Client: My target is the tetracenomycin polyketide synthase acyl carrier protein from Streptomyces. The site mixes hydrophobic side chains with acidic loops, arginines and exposed backbone. How does an antibody Fv cover the greasy parts while satisfying the polar groups between them?

Target sequence: MPQIGLPRLVEIIRECAGDPDERDLDGDILDVTYQDLGYDSIALLEISAKLEQDLGVSIPGEELKTPRHTLHLVNTETAGEVA

Starting Fv: VH: EVQLVQSGAEVKKPGSSVKVSCKASGGSISNSTISWVRQAPGQGLEWMGAIVPINGNTNYAQKFQGRVTITADESTSTAYMELSSLRSEDTAVYYCARDPNYGFSLDYWGQGTLVTVSS VL: NFMLTQPHSVSESPGKTVTISCTRSSGSGRSLYVQWYQQRPGSAPTTVIYENSKRFSGVPDRFSGSIDSSSNSASLTISGLKTEDEADYYCQSEDSISSAVVFGGGTKLTVL

Structure prediction before any mutation:
């Protein structure tokens, strides 16, 4: 499975949860929480499902904290981990 | 501070292979990506590929697919790049570099390893 | 499948300001994520700017980075130029589809 970077993660977020009202996803967002970006728990569930669909990684929506943390989980995922 | 220390210079004949090592000290490579970048004399930087040592996942530049193999040994904090079927245009300095953020953002670079391919 | 285009060379006098451009030939929208590396003659590259505008540890604050998503470009700005800044500078980004690292062609900065 290839690594992904922030541009790919942003595409996934936009596809399933859209652009946030308060922040620009093209800005410096790596350490901004998804809550501070403007995503609610339903949006995080949708992002979690899309990550599993597209990348095969299982990350519960409540464990999504920041884009940097998400990239770490996705790129270091080993088979069978469930949080 | 992390230091990446590479193996020494090599002189190779066309058609052979070279394996360059990259050992991290002052830190671990398990939670990062290690990239390999080369630079031919007088030329720019050219990315060859990368590995995520904790799971062994690799990504290779299309140009090198089939000739490059990148591996890692977590227990020694060492990554390796092997380039096969060498030709004169493979003469270059080969660098390793660490990406701690999985965003293809390199923070520390090795000192470089000169590989000279001559007949 | 994109390229990063940089000017081949730039020059400026000590104490002045220079800006090095980096233009993406095509892109998949607004996500532009650029790093900058310095390579002095005979040395390995070192990281100057990461994540568009963040300075790497030990890099003087006279180095700054920015992006302009509307023009698909990034800029490295060096103010108060010193002779020690004379080096090659490379921008770098990621192809979001292939996850390949892409470098610009490099810019030779000469400080007169």
């Amino acid at each position: 499975m290839p690594q992904i970077g922030l541009p790919r993660l942003v595409e996934i977020i936009r596809e399933c949860a859209g652009d946030p009202d308060e922040r620009d996803l093209d800005g410096d967002i790596l350490d901004v929480t998804y809550q501070d970006l403007g995503y609610d728990s339903i949006a995080l569930l949708e992002i979690s499902a899309k990550l599993e669909q597209d990348l095969g990684v299982s990350i519960p929506g409540e464990e999504l904290k920041t884009p940097r943390h998400t990239l770490h989980l996705v790129n270091t995922e080993t088979a069978g981990e469930v949080a | 501070e992390v230091q990446l220390v590479q193996s020494g210079a090599e002189v190779k004949k066309p058609g052979s292979s070279v394996k360059v090592s990259c050992k991290a000290s002052g830190g671990s490579i398990s939670n990062s990506t290690i990239s390999w970048v080369r630079q031919a004399p007088g030329q720019g930087l050219e990315w060859m590929g990368a590995i995520v040592p904790i799971n062994g996942n690799t990504n290779y530049a299309q140009k090198f697919q089939g000739r490059v193999t990148i591996t890692a040994d977590e227990s020694t904090s060492t990554a390796y790049m092997e380039l096969s079927s060498l030709r004169s245009e493979d003469t270059a300095v080969y660098y390793c570099a660490r990406d701690p953020n999985y965003g293809f953002s390199l923070d520390y670079w090795g000192q470089g390893t000169l590989v000279t391919v001559s007949s | 499948n994109f390229m990063l285009t940089q000017p081949h060379s730039v020059s400026e006098s000590p104490g002045k300001t220079v800006t090095i451009s980096c233009t993406r030939s095509s892109g998949s929208g607004r996500s532009l994520y650029v790093q900058w590396y310095q390579q002095r003659p005979g040395s390995a590259p070192t990281t100057v700017i990461y994540e568009n505008s963040k300075r790497f540890s030990g890099v003087p604050d006279r180095f700054s980075g920015s992006i302009d998503s509307s023009s698909n470009s990034a800029s490295l700005t060096i103010s108060g130029l010193k002779t020690e800044d004379e080096a090659d500078y490379y921008c770098q980004s990621e192809d979001s589809i292939s996850s390949a690292v892409v470098f610009g062609g490099g810019t030779k900065l000469t400080v007169l």

Consultant: We can compare each mutant with the best design so far. All structures and binding effects here are computational predictions, with no experimental measurements behind them. Numbering is sequential along each chain. Antibody residues are marked heavy-chain or light-chain, and the others belong to the target.

Client: What does heavy-chain I54H do?

Consultant: It is expected to make little difference. Histidine rests against target T76 as isoleucine does, which suggests that this contact accepts either shape. The starting design stays.

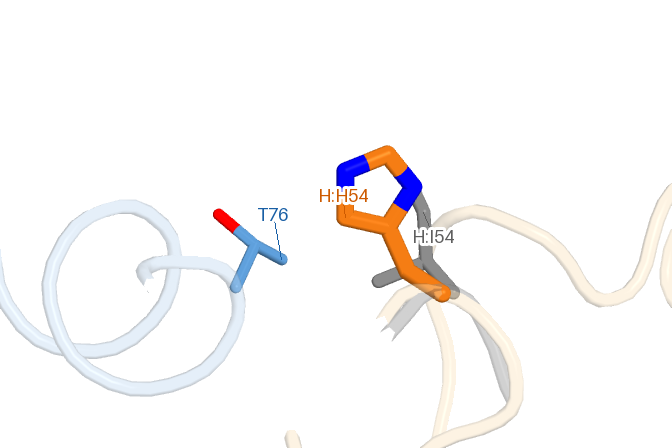
Heavy-chain I54H beside target T76, with the old side chain gray, the new one orange and the target residue blue. Dashes in these pictures mark polar contacts in a single prediction; a bond that most other predictions lack is treated as absent in the text.

Client: And light-chain R30D/S96M?

Consultant: That pair is expected to hurt. Beforehand, light-chain R30 grazes target D26, while light-chain S96 touches P7 and hydrogen-bonds to E11. The mutant has no reliable predicted placement. An acid near D26 and the loss of a hydroxyl are both plausible causes.

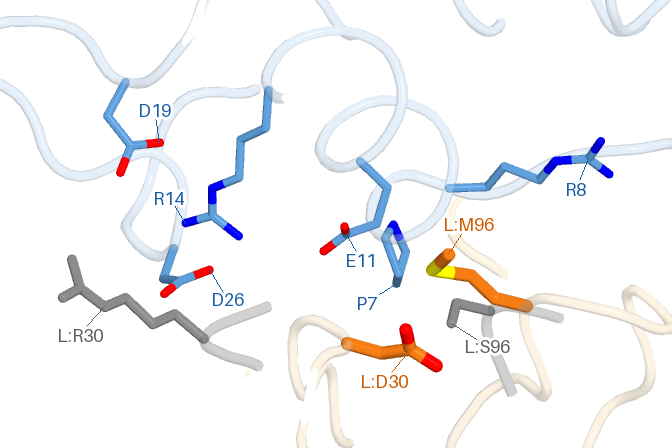
Light-chain R30D/S96M with target P7, R8, E11, R14, D19 and D26.

Client: What about heavy-chain G103V with light-chain S31L?

Consultant: Together they are expected to help, and both are carried forward. The glycine only brushes target G5, whereas valine packs against L71. The serine's P7 contact and D26 hydrogen bond disappear, and its leucine replacement finds no stable partner.

The antibody also shifts. Heavy-chain Y102 gains a backbone hydrogen bond to N75, light-chain R30 forms a salt bridge with D26, and light-chain L32 meets P7, while heavy-chain N31 leaves H72. The benefit may come from this new seating, and neither replacement can be credited alone.

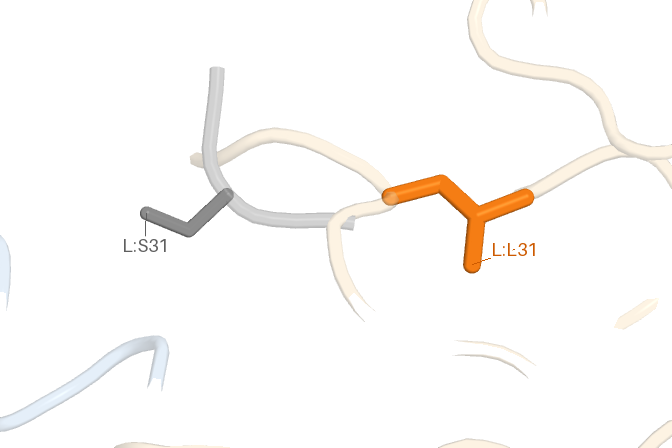
Light-chain S31L, with the old binder laid onto the new pose and no target residue close enough to draw.

Client: How does heavy-chain V103L with light-chain S96Y compare?

Consultant: It is expected to hurt. Leucine contacts target L30 in place of L71, and tyrosine adds E11 to the serine's contacts with P7 and R8. Heavy-chain Y102 loses its backbone bond to N75, so the added bulk may disturb the fit.

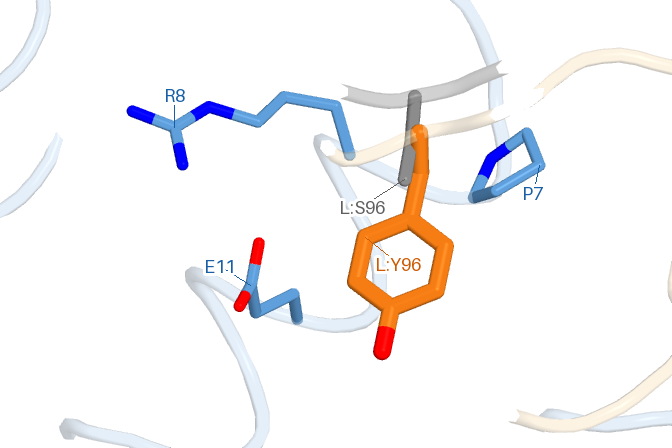
Light-chain S96Y with target P7, R8 and E11.

Client: Suppose the replacement is heavy-chain V52H.

Consultant: Expect it to hurt. Valine skims target Q3 and N75, and histidine only skims N75 and T76. Hydrogen bonds to Q3 and E11 appear elsewhere, but heavy-chain V103 leaves L71 and light-chain S99 loses its bond to the Q3 backbone. The ring seems to rearrange the interface while adding little itself.

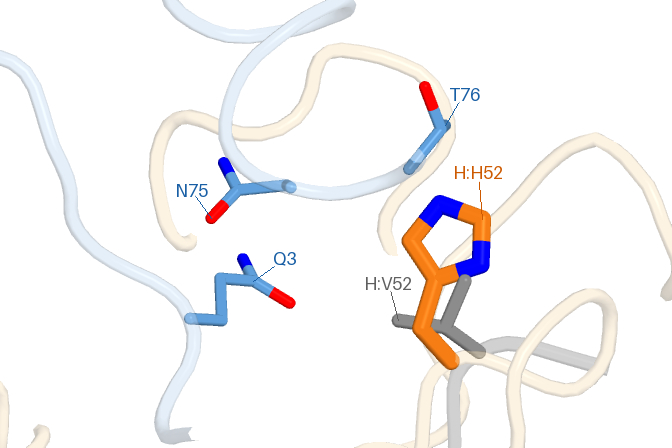
Heavy-chain V52H with target Q3, N75 and T76.

Client: What happens with heavy-chain Y102P?

Consultant: Proline is expected to hurt. Tyrosine lies across target H72, N75 and T76, while proline keeps only the N75 contact and backbone bond. Light-chain L32 also loses V10. Gains elsewhere apparently cannot replace the ring's broad coverage of this helix.

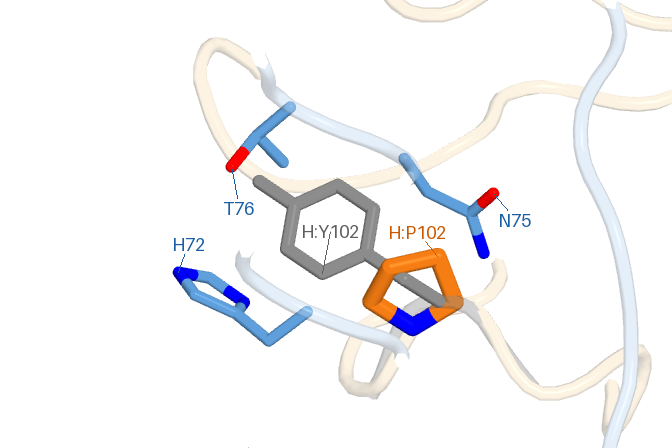
Heavy-chain Y102P with target H72, N75 and T76.

Client: And heavy-chain F104D?

Consultant: This is also expected to hurt. Phenylalanine covers target Q3, I4 and G5, but aspartate scarcely reaches G5, and heavy-chain Y102 loses its backbone bond to N75. A short, charged side chain is costly to remove from water and probably suits this stretch poorly.

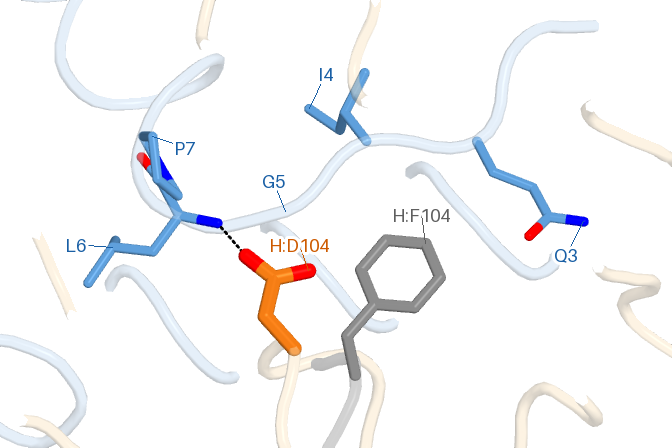
Heavy-chain F104D with target Q3 through P7.

Client: What of heavy-chain T33Y/T58V?

Consultant: The combination is expected to hurt. Tyrosine turns a faint contact with target Q3 into packing and hydrogen-bonds to the I4 backbone. Valine brushes Q3 from a position that had no consistent partner. However, heavy-chain Y102, V103 and F104 lose their N75 backbone bond, L71 contact and Q3 contact, respectively. Those losses may outweigh the local gains.

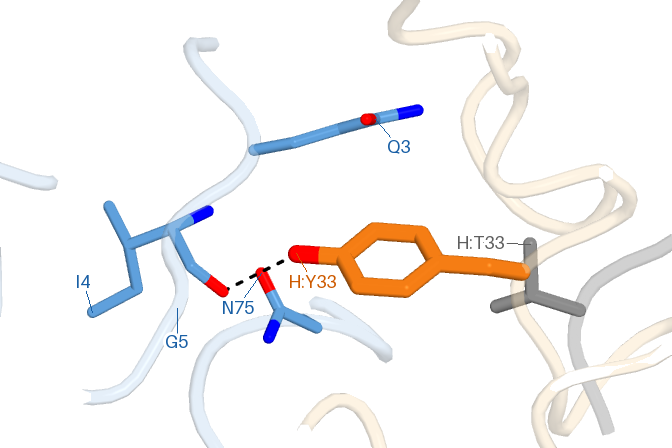
Heavy-chain T33Y with target Q3, I4, G5 and N75.

Client: How does heavy-chain T33V/N101Y fare?

Consultant: It is expected to hurt. Before and after, the two positions make only glancing contact with target Q3 and R68, respectively. Other residues even gain interactions, so the contacts do not explain this result.

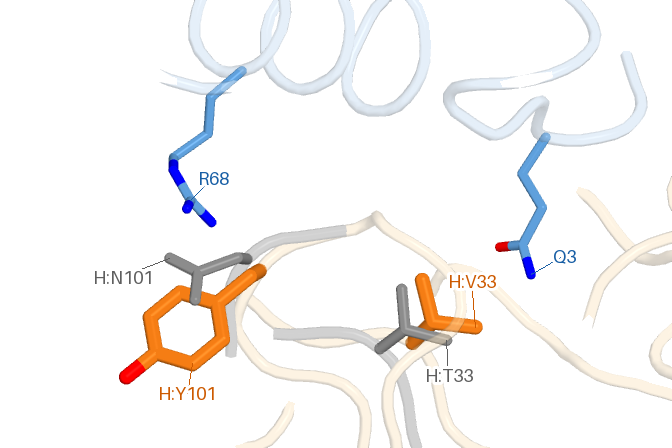
Heavy-chain T33V/N101Y with target Q3 and R68.

Client: What about light-chain E51Y/N52S?

Consultant: These replacements are expected to hurt. Tyrosine keeps the contact with target L30 and removes a negative charge near D31, but gives up the salt bridge to R68. Serine loses the asparagine's hydrogen bond to D28. Heavy-chain bonds to N75 and E77 also go, so lost polar pairing is a likely cause, despite a new bond from heavy-chain N101 to R68.

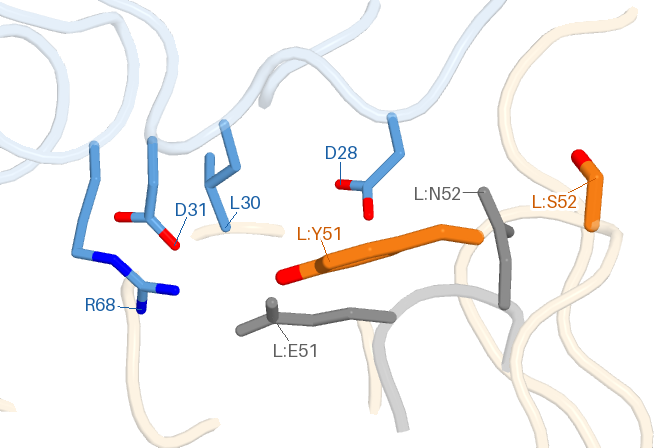
Light-chain E51Y/N52S with target D28, L30, D31 and R68.

Client: And heavy-chain Y102R with light-chain S53F?

Consultant: That mutant is expected to hurt badly. The tyrosine had covered target H72, N75 and T76, while the serine hardly reached D28. No dependable arrangement emerges for the mutant, so its contacts are unknown. Losing the ring is a reasonable suspect, though both replacements could contribute.

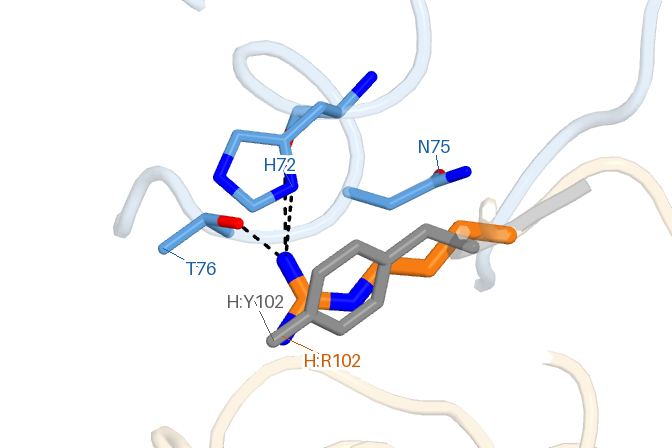
Heavy-chain Y102R with target H72, N75 and T76.

Client: What if heavy-chain Y102R comes with light-chain E51D?

Consultant: Again it is expected to hurt greatly, and the binding geometry is uncertain. Aspartate has less reach than the glutamate that touches target L30 and pairs with R68. Still, the arginine shared by these two mutants suggests, along with the proline result, that heavy-chain Y102 matters.

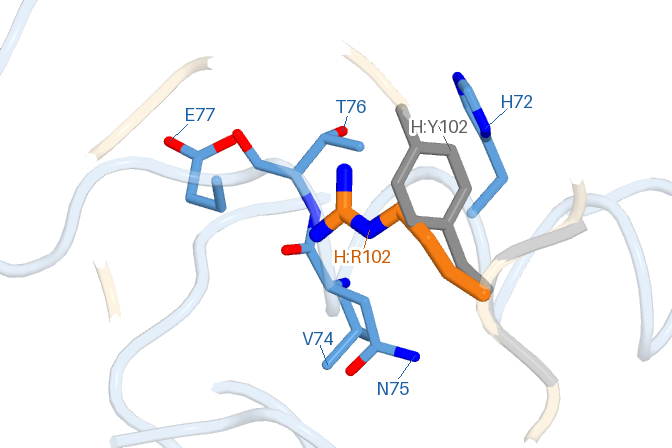
Heavy-chain Y102R, with the mutant laid onto the earlier design's pose, beside target H72, V74, N75, T76 and E77.

Client: What does light-chain E94W do?

Consultant: Tryptophan is expected to hurt. It keeps the contacts with target G5 and P7 but loses the glutamate's hydrogen bond to the G5 backbone. Heavy-chain F104 also comes away from I4 and G5, and heavy-chain V103 from L71. The large ring may crowd the neighboring loop.

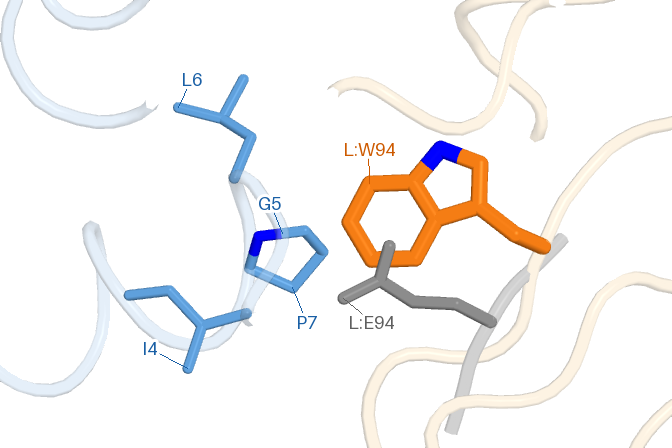
Light-chain E94W with target I4, G5, L6 and P7.

Client: How about heavy-chain N55H?

Consultant: Expect this one to hurt. Asparagine hydrogen-bonds to the backbone of target N75 and E77, whereas histidine simply leans on T76. Heavy-chain Y102 loses its N75 bond too. The small amide seems better shaped for the backbone at this helix end.

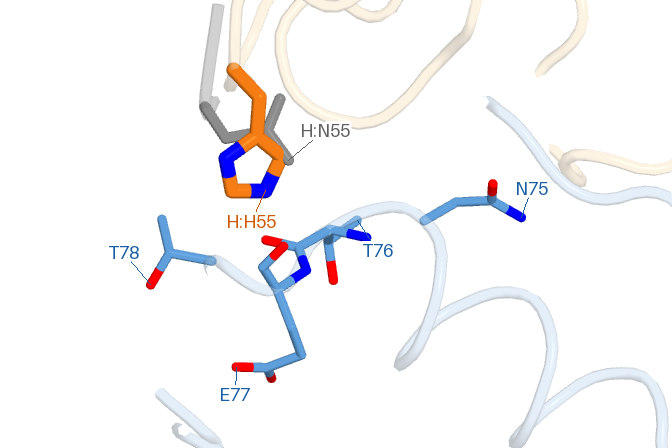
Heavy-chain N55H with target N75 through T78.

Client: And heavy-chain V52D with light-chain L32Q?

Consultant: Together they are expected to hurt. The leucine contacts target L6, P7, V10 and D26. Glutamine keeps D26 and bonds to the L25 backbone, but abandons the hydrophobic patch. Aspartate retains only the valine's faint touch on N75, while heavy-chain I54 loses T76 and heavy-chain N55 loses its backbone bonds. Either replacement could be responsible.

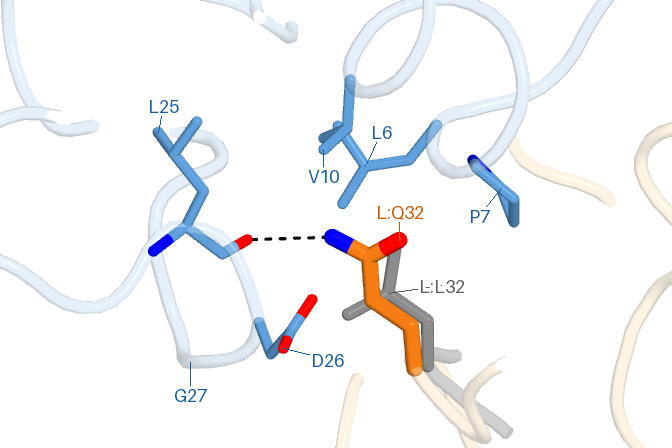
Light-chain L32Q with target L6, P7, V10, L25, D26 and G27.

Client: What happens with light-chain Y33L?

Consultant: It is expected to help greatly, and this mutant becomes the best design so far. Both side chains pack against target L30. Light-chain S96 gains a hydrogen bond to E11, while heavy-chain V103 loses L71 and light-chain R30 stops packing against D26. A smaller aliphatic group may fit more comfortably beside L30, but the contacts do not explain the size of the effect.

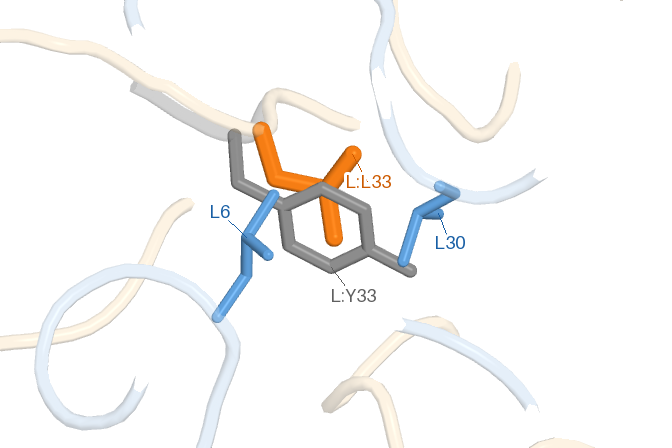
Light-chain Y33L with target L6 and L30.

Client: What about heavy-chain T33A with light-chain L32Y?

Consultant: The pair is expected to help, and both replacements are kept. Alanine gives up the threonine's hydrogen bond and most of its contact with target Q3. Tyrosine preserves the leucine's packing on L6, P7, V10 and D26 and adds hydrogen bonds to R14 and D26. Heavy-chain V103 also regains L71. A ring with a polar tip plausibly suits this greasy patch with charged edges, although its effect is not separated from the alanine's.

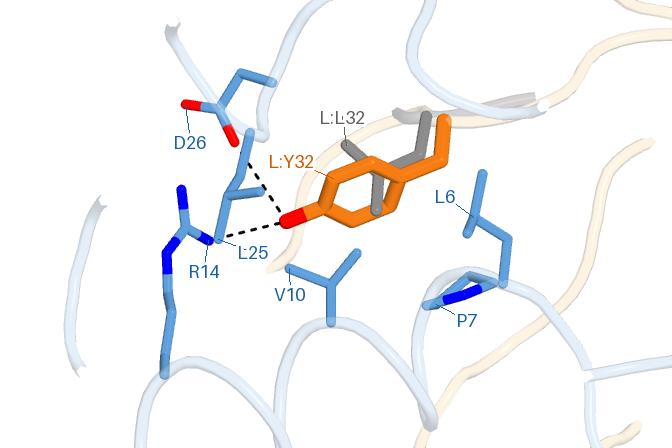
Light-chain L32Y with target L6, P7, V10, R14, L25 and D26.

Client: Which design comes out best overall?

Consultant: The one carrying heavy-chain T33A/G103V and light-chain S31L/L32Y/Y33L. It is predicted to be far better than the start, and its interface is modelled with confidence.

Final Fv: VH: EVQLVQSGAEVKKPGSSVKVSCKASGGSISNSAISWVRQAPGQGLEWMGAIVPINGNTNYAQKFQGRVTITADESTSTAYMELSSLRSEDTAVYYCARDPNYVFSLDYWGQGTLVTVSS VL: NFMLTQPHSVSESPGKTVTISCTRSSGSGRLYLVQWYQQRPGSAPTTVIYENSKRFSGVPDRFSGSIDSSSNSASLTISGLKTEDEADYYCQSEDSISSAVVFGGGTKLTVL

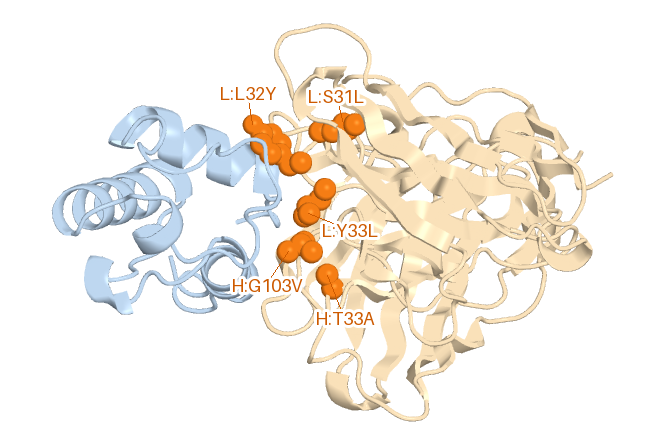
The whole final complex, with the target pale blue, the binder pale orange and side chains that differ from the start as orange spheres.

Client: So what does this target want from a binder?

Consultant: The predictions favor hydrophobic coverage bordered by well-placed polar groups. They favor aromatic rings at heavy-chain Y102, across target H72, N75 and T76, and at heavy-chain F104, along Q3 to G5. Between them, compact heavy-chain V103 meets L71. Light-chain L33, beside L6 and L30, is the clearest single gain, with leucine preferred over tyrosine. Next to it, light-chain Y32 covers L6, P7 and V10 while bonding to R14 and D26, though its support, like the valine's, comes from a paired replacement.

Among polar groups, the predictions favor keeping the amide of heavy-chain N55 against the N75 and E77 backbone, the acid of light-chain E51 opposite R68, and glutamate over tryptophan at light-chain position 94.

They disfavor trading those heavy-chain rings for charged residues or proline, and adding bulk that displaces neighbors. Several mutants gain a contact yet are expected to bind less well, so judge each replacement by what the whole interface keeps.